The target is a xylose isomerase-like TIM barrel domain-containing protein from Bacteroidota.

Target sequence: MNRKAFLKTSLLAGGALLSGGAAFPAKPAAKAVPFKMKFSPEFGIFADVAGKDVADQIRWGYDNGFRAWENTYLIRRPVEEQEKISQTIQKLGMEFGQFVGVFSFDKATFAGRDQEAREKVLADMRASVEVAKRMNTKIIHNVLGKADPNLPWDFQMANAIELLKRAADIYEPHGMVMVMESMNHKINHAGMFLHTIPQAYALAKGAGSPSVKVLFDFYHVQIQEGNIIPTLDYAWDEIAYFQIGDTPGRNEPTSGEVNFKNVLQHIYDKGYRGFVGMEHGTSKPGKEGELLTLEAYRSIDPR

Starting minibinder sequence: MYDDLSEADKGSFIDFLAKLLFFGDLKKVGLDPDSDDDPDNMTPEELEAALRAFKEVLAKRSFEVDQ

Co-folded model of the target and the binder:
């Protein structure tokens, strides 16, 4: 990335080009104090209280203290809708976090040697750069795919690192970061290659790039490994994104056994100010469940 | 069926599919857990099954709100 292109991108993100020639209206005052943690709901999690229209959900979220969003399936939305979402978020001074660029769930891609599948992964990564620009985000979530049961584990690690280095070549020129998620293979994702934080850490170190980092999903880590705080402390320098889901049930915090109040205070005190995605269901149906979810996030916000 | 959804309901369906995929719940709606869950790669039969499950969730949410 040349210096001039980088500066234009940074200035656009900072809003200098948005202020040229026309005054934007003042942002509406939120009805609630903004969260300290950058909690990032998925669209739909508040659809009963806020309605089905995404712009209404974004406005409702702003009024209730949210300042960020994420959307795992964003790229399946029409481009015009992606643009409308991005414009709505930017007009309110909010941020957009992760979307999935590579949906590699069904076969060995990173871990294997199928060159056609691996080239498709790289093509999808290249396409995700344009989506990230459209959404004014630097974060892309890429799923690494299944283990290859016919290859020794260390060969699979080497294969994955090779592809992650090529991913770094795609994202580094744009100042973008791909995140890779460890997903539990005990309950949800049988056969998934990447399923522990130590493994994700080894892959990130092997790639050796600021553009290849770890997504730490508390739900998956609790199911697969436990020992949450010591594990995130060890992997700290490679973690770029967190997601929340409680266990049992994969619902809002306080519905299960994970002490999110303590865990979130810990990462906040370590200086984390990035996205914390809300990737879970609700323990109660309808509006009641959604309001309980909001209350839960208020109760676990650091301080 | 999918084309008959409002734009808001199309967006909600996409979020529903993301939940199924990332929660590992594809089998609950008749999808193969090992298949590619990209809506563009679903067979017509898979898409119809997923849309039926989605419409049931929508109907259940409406009734629960009224109760």
């Amino acid at each position: 990335m040349n210096r001039k292109a980088f500066l234009k991108t940074s200035l656009l993100a900072g809003g200098a080009l948005l202020s040229g020639g026309a005054a934007f209206p003042a942002k509406p005052a939120a009805k609630a104090v903004p969260f300290k943690m950058k909690f990032s709901p998925e669209f739909g999690i508040f659809a009963d209280v806020a309605g089905k229209d995404v712009a209404d959900q974004i406005r409702w979220g702003y009024d209730n203290g949210f300042r960020a969003w994420e959307n795992t399936y964003l790229i399946r939305r029409p481009v015009e809708e992606q643009e409308k979402i991005s414009q709505t978020i930017q007009k309110l001074g909010m941020e957009f976090g992760q979307f999935v660029g590579v949906f590699s769930f069904d076969k060995a891609t990173f871990a294997g040697r199928d060159q056609e599948a691996r080239e498709k992964v790289l093509a999808d990564m290249r396409a995700s750069v344009e989506v990230a620009k459209r959404m004014n985000t630097k974060i892309i979530h890429n799923v690494l795919g299944k283990a290859d049961p016919n290859l020794p584990w260390d060969f699979q690690m080497a294969n994955a690192i090779e592809l992650l280095k090529r991913a770094a070549d795609i994202y580094e020129p744009h100042g973008m970061v791909m995140v890779m998620e460890s997903m539990n293979h005990k309950i949800n994702h049988a056969g998934m290659f990447l399923h522990t934080i130590p493994q994700a850490y080894a892959l990130a170190k092997g790639a050796g790039s600021p553009s290849v980092k770890v997504l730490f999903d508390f739900y998956h880590v609790q199911i697969q490994e436990g020992n949450i705080i010591p594990t995130l402390d060890y992997a700290w320098d490679e973690i770029a994104y967190f997601q929340i889901g409680d266990t049992p049930g994969r619902n809002e915090p306080t519905s299960g056994e994970v002490n999110f109040k303590n865990v979130l205070q810990h990462i906040y005190d370590k200086g984390y100010r990035g996205f914390v995605g809300m990737e879970h269901g609700t323990s109660k149906p309808g509006k009641e469940g959604e309001l309980l979810t909001l209350e839960a996030y208020r109760s676990i916000d650091p301080r | 069926m999918y084309d008959d959804l409002s734009e808001a309901d199309k967006g909600s369906f996409i979020d529903f599919l993301a939940k199924l995929l990332f929660f590992g719940d594809l089998k609950k709606v008749g999808l193969d857990p090992d298949s590619d869950d990209d809506p563009d790669n679903m067979t017509p039969e898979e898409l119809e099954a997923a849309l039926r499950a989605f419409k049931e969730v929508l109907a259940k949410r409406s009734f629960e709100v009224d109760q």

All structures and changes in binding described here are predictions rather than measurements.

The first step makes K19S in helix 1 of the binder, where K19 has no lasting contact with the target. The mutation is expected to reduce affinity, so the starting design remains the template, meaning the best design so far. The variant cannot be placed reliably on the target, and contacts do not explain the loss.

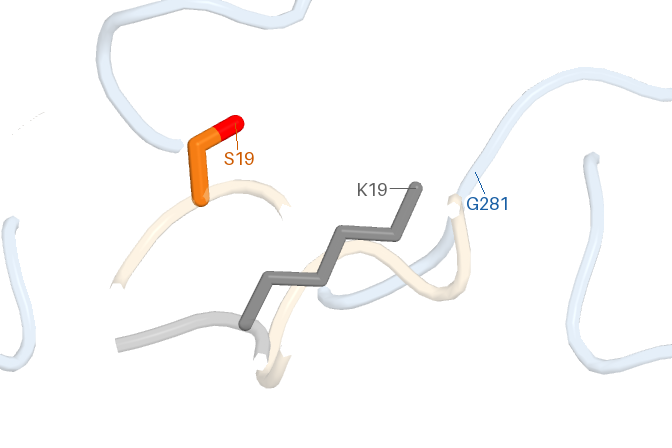
K19S near target G281, with the old side chain in gray, the new one in orange and the target in blue. Here and below, any dashes link polar atoms that lie close in one sampled model; a bond that most other predictions lack is treated as absent in the text.

Step 2 makes L58M in helix 3, where the leucine grazes target K52. Predicted affinity is essentially unchanged, and the template stays. M58 rests more fully against K52, apparently to little benefit.

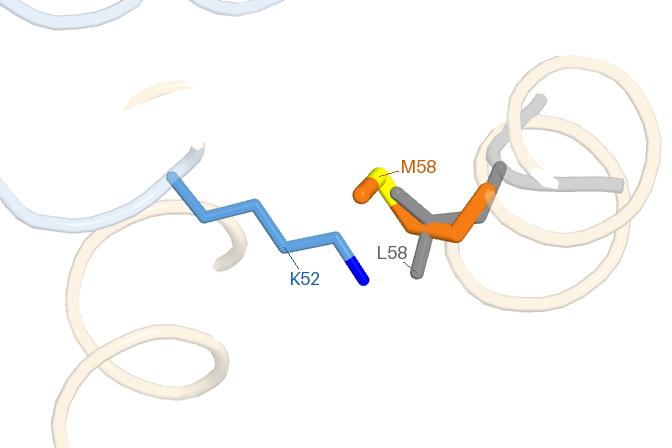
L58M beside target K52.

Step 3 combines S62G and F63L in the C-terminal loop, where neither residue steadily engages the target. By the model, this variant is more likely to bind, and it becomes the template. G62 remains free, and L63 only brushes target D48. The binder shifts, however, bringing its F22 against target F103 and its D37 into a salt bridge with target R76. This repositioning may underlie the gain, which cannot be assigned to either mutation alone.

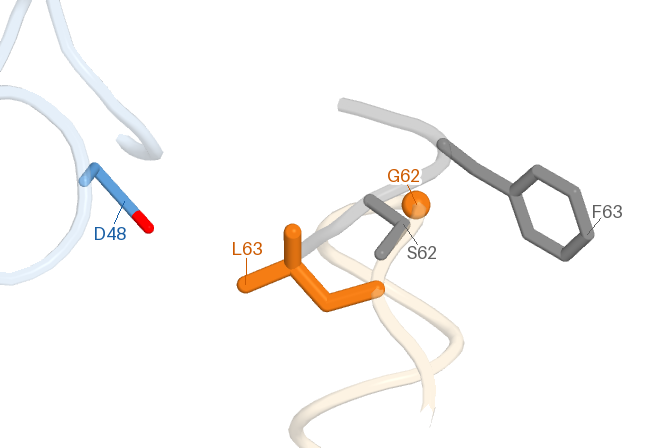
S62G and F63L with target D48, the old binder superimposed on the new pose.

Step 4, D37M, replaces a loop aspartate that lies against target Y73, hydrogen-bonds to it and forms a salt bridge with target R76. The mutation is expected to enhance affinity and is carried forward. M37 gives up the salt bridge but still lies against Y73, with a backbone hydrogen bond to it. An uncharged side chain may suit this aromatic neighbor better than a carboxylate, which is costly to shield from water.

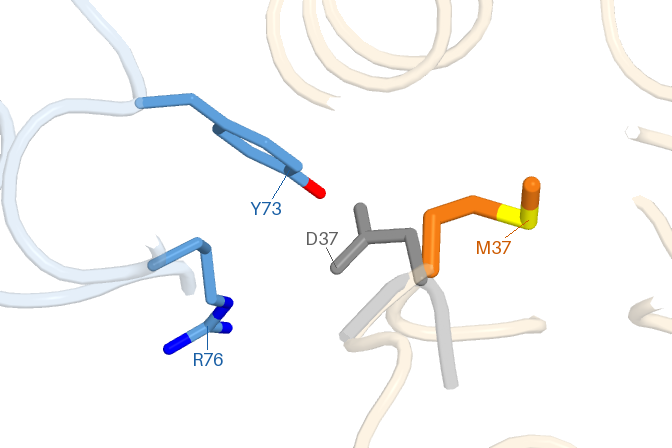
D37M with target Y73 and R76.

Step 5 returns to L58M, on a template in which L58 has no persistent target contact. The model finds binding about as likely as before, and leucine is retained. M58 again reaches target K52, and binder R61 gains contacts with target G44 and D48, but these additions seem to count for little.

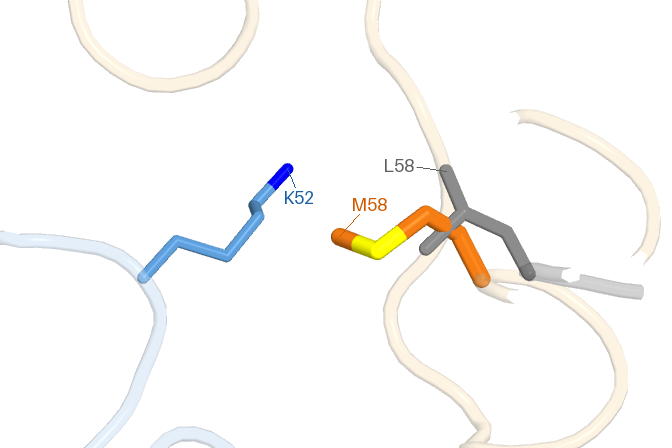
L58M and the nearby target residue K52.

Step 6 pairs I14F with L21H in helix 1. I14 sits against target Y73, R76 and R77, and L21 against target Y73 and F105. Together the mutations are expected to reduce affinity, and neither is kept. F14 loses R77, while H21 keeps both neighbors and hydrogen-bonds to Y73, which loses its bond to the backbone of binder M37. Either extra bulk at 14 or polarity between aromatic rings at 21 could be responsible.

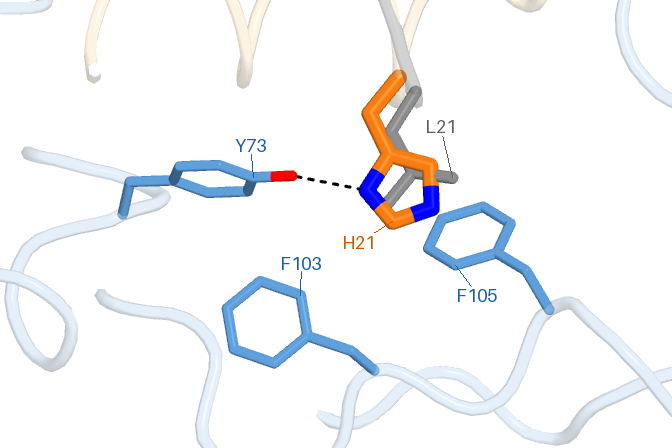
L21H among target Y73, F103 and F105.

In step 7, E64D shortens a loop residue whose backbone hydrogen-bonds to target K52. No appreciable change in affinity is predicted, and the template stands. D64 makes the same bond, which plausibly does not depend on side-chain length.

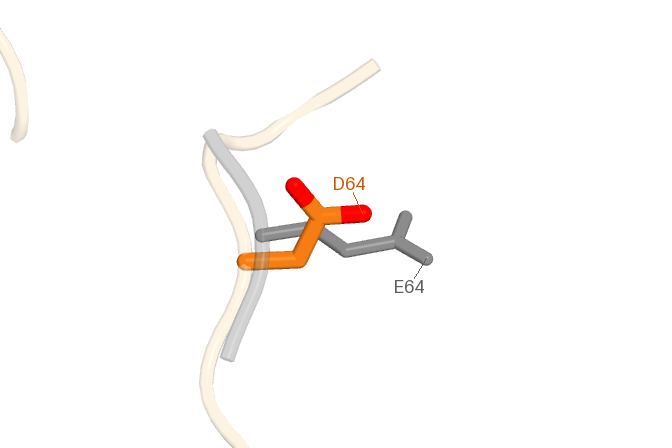
E64D, with no target residue close enough to be drawn.

Step 8 introduces L17M in helix 1, where the leucine leans on target Y73. The variant is less likely to bind, by the model, and is set aside. M17 still meets Y73, and binder P39 now touches target R76, so the contacts give no clear cause. Branched leucine may simply fit the ring better than flexible methionine.

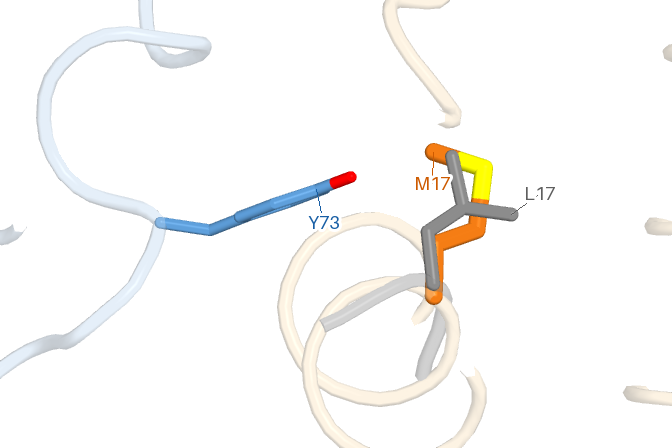
L17M beside target Y73.

Step 9, G11N, adds a side chain where helix 1 only skims target R77. Affinity is expected to fall, so glycine stays. N11 contacts target R77 and E81 and hydrogen-bonds to both. These bonds may not repay the cost of crowding the helix and stripping water from polar groups.

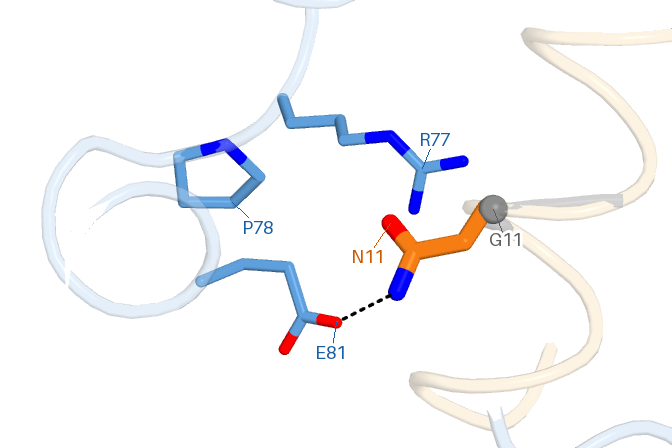
G11N with target R77, P78 and E81.

Step 10 makes L21F and F23E in helix 1. L21 touches target Y73 and F105, while F23 lies against target R250, E279 and H280 and makes a backbone hydrogen bond to target N188. The pair lowers the modelled likelihood of binding and is dropped. F21 adds contact with target H189, but E23 loses its predecessor's partners and merely grazes target G281. The binder also shifts, parting its A8 from target K52 and its I14 from target R77. Bulk at 21 or a negative charge near E279 may be the cause.

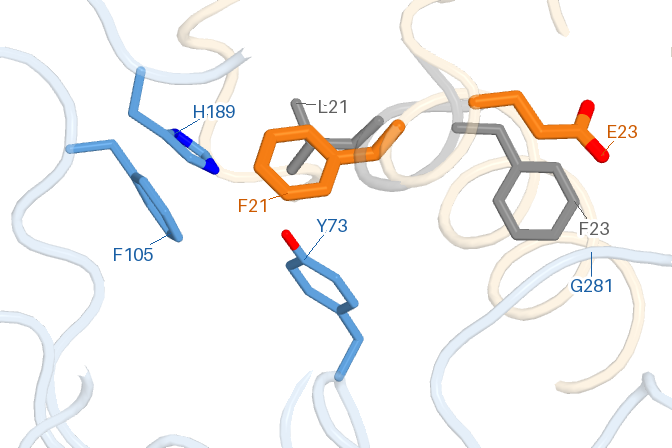
L21F and F23E with target Y73, F105, H189 and G281, the old binder overlaid on the new pose.

Step 11 combines F23Y, at the same site beside target R250, E279 and H280, with D38Y, which replaces a loop aspartate salt-bridged to target R76. This is expected to reduce affinity greatly, and the template is unchanged. Y23 keeps target N188 and R250 and bonds to the H280 backbone, but loses E279. Y38 still touches R76 without pairing with its charge. The lost salt bridge is a plausible cause, although the added hydroxyl at 23 cannot be excluded.

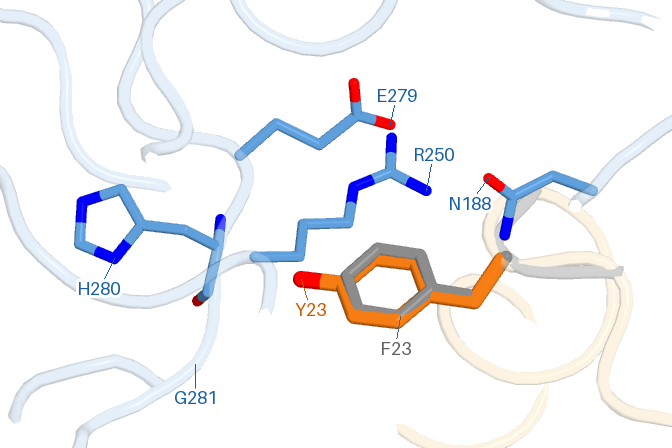
F23Y with target N188, R250, E279, H280 and G281.

Step 12 makes F23N alone, removing the ring that meets target R250, E279 and H280. By the model, the variant is about as likely to bind as the template, which keeps F23. The binder shifts, and N23 hydrogen-bonds to target N251 and the backbone of target G249. These polar contacts may compensate for the lost packing, suggesting that the ring is dispensable.

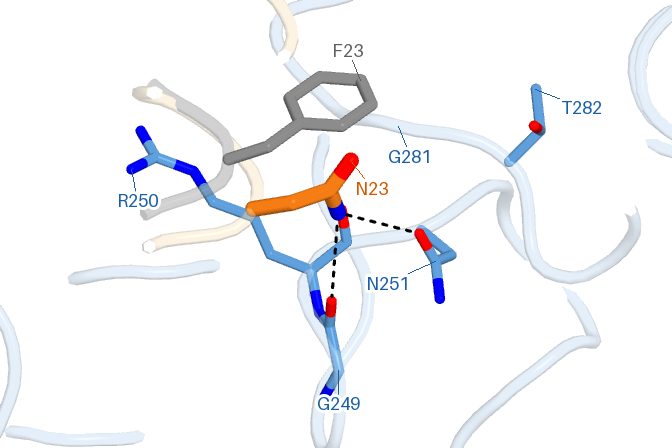
F23N with target G249, R250, N251, G281 and T282, the old binder aligned to the new pose.

Step 13 makes F22K in helix 1. F22 nestles among target T72, V100, F103, F105, V143 and M183, with backbone hydrogen bonds to target H189 and R250. The model makes this variant far less likely to bind, and it is discarded. No dependable pose emerges, probably because a largely hydrophobic pocket accommodates a charge poorly.

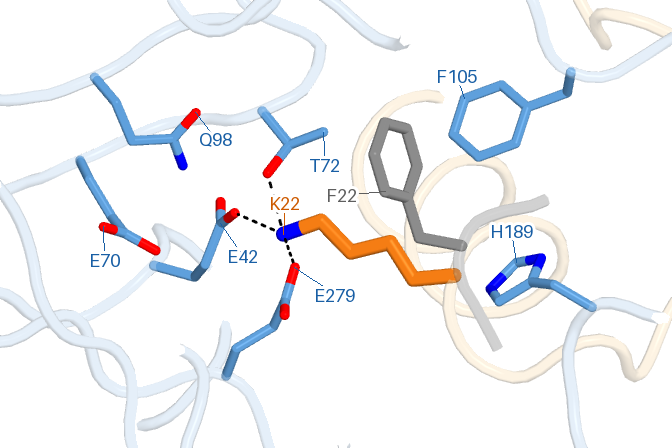
F22K with target E42, E70, T72, Q98, F105, H189 and E279.

In step 14, A18M enlarges a helix 1 residue lying against target T72 and Y73. A large drop in affinity is expected, and alanine is kept. M18 has the same partners, while binder D34 loses contact with target D106. The site may have room for little more than a methyl group.

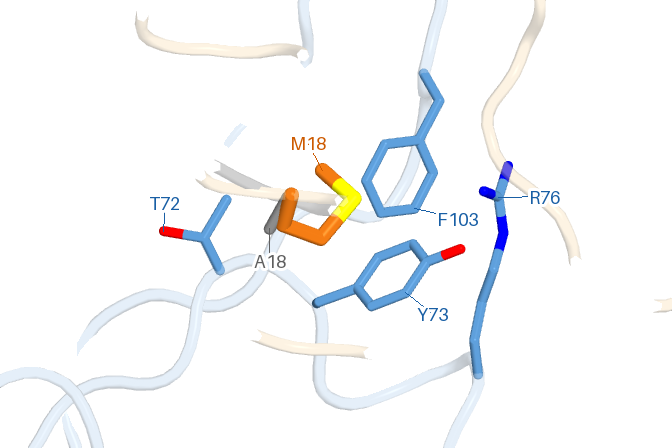
A18M with target T72, Y73, R76 and F103.

Step 15, D15Y, replaces a helix 1 aspartate that forms a salt bridge with target R77 and a hydrogen bond with target N71, close to the like charge of target E42. The mutation is expected to reduce affinity sharply and is not adopted. The variant's placement is uncertain, but losing these polar bonds and adding a bulky ring probably outweigh any relief of repulsion.

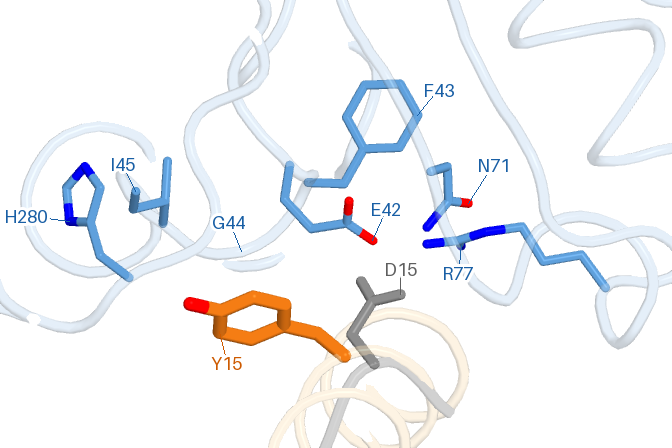
D15Y with target E42, F43, G44, I45, N71, R77 and H280.

Step 16 makes F22R, again replacing the ring held in the target's hydrophobic pocket. Binding becomes much less likely in the model, so F22 remains. R22 loses the pocket contacts and forms a salt bridge with target E279, near the positive charge of target R250. As with lysine, a charged side chain seems unable to replace the aromatic packing.

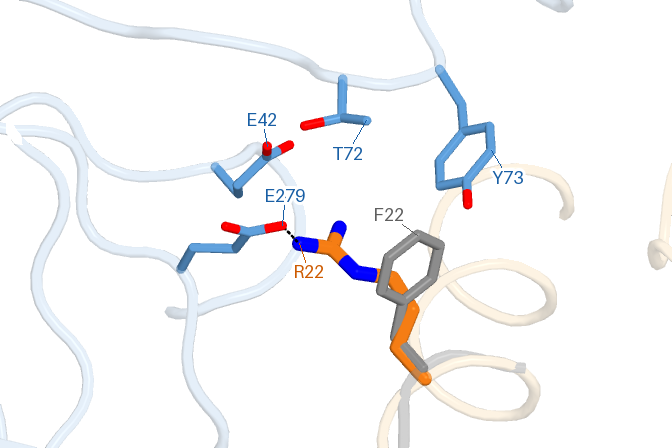
F22R with target E42, T72, Y73 and E279, the old binder superimposed on the new pose.

Step 17 makes M37Y in the loop, where methionine rests on target Y73 and makes a backbone hydrogen bond to it. The mutation is expected to enhance affinity and enters the template. Y37 retains only the hydrogen bond, but binder D34 now meets target F105, and binder D36 gains contact with target F103 and a backbone hydrogen bond to target R76. Tyrosine, uncharged like methionine, may help by settling the surrounding loop against the target.

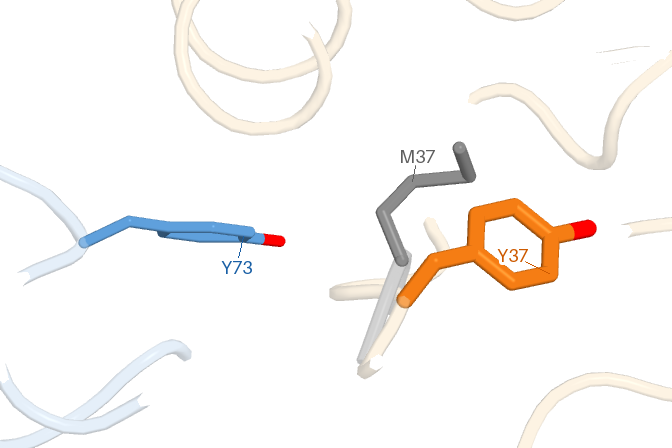
M37Y beside target Y73.

The best design overall carries D37Y, S62G and F63L relative to the start and is, by the model, far more likely to bind, with a confidently predicted interface.

Final sequence: MYDDLSEADKGSFIDFLAKLLFFGDLKKVGLDPDSDYDPDNMTPEELEAALRAFKEVLAKRGLEVDQ

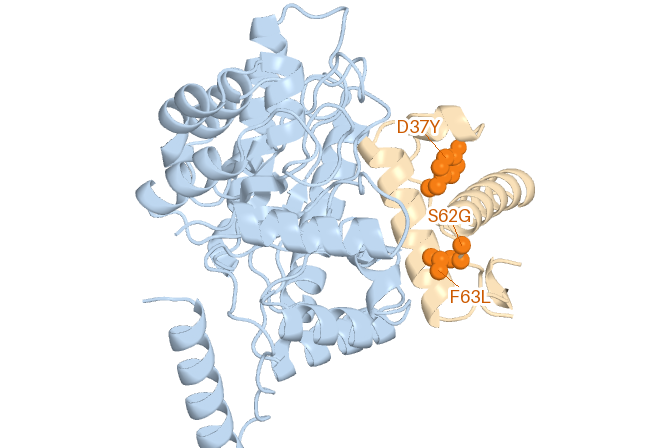
The final complex, with the target in pale blue, the binder in pale orange and the side chains that differ from the start as orange spheres.

The predictions favor a binder whose first helix carries the interface. Its F22 fills the hydrophobic pocket around target V100, F103, F105, V143 and M183, and its D15 pairs with target R77 and N71. Small residues are preferred at binder positions 11 and 18, with aliphatic I14, L17 and L21 around target Y73, although 14 and 21 are changed only in double mutants. Binder position 23 accepts phenylalanine or asparagine.

In the binder's central loop, the predictions favor a large uncharged residue at 37, tyrosine over methionine over aspartate, and possibly an acid at 38 facing target R76. Near the C-terminus, G62 and L63 are favored as a pair, while conservative changes at 58 and 64 make little difference. The model argues against positive charge at 22, tyrosine at 15, methionine at 17 and added bulk at 11 or 18, even where the replacement makes new contacts.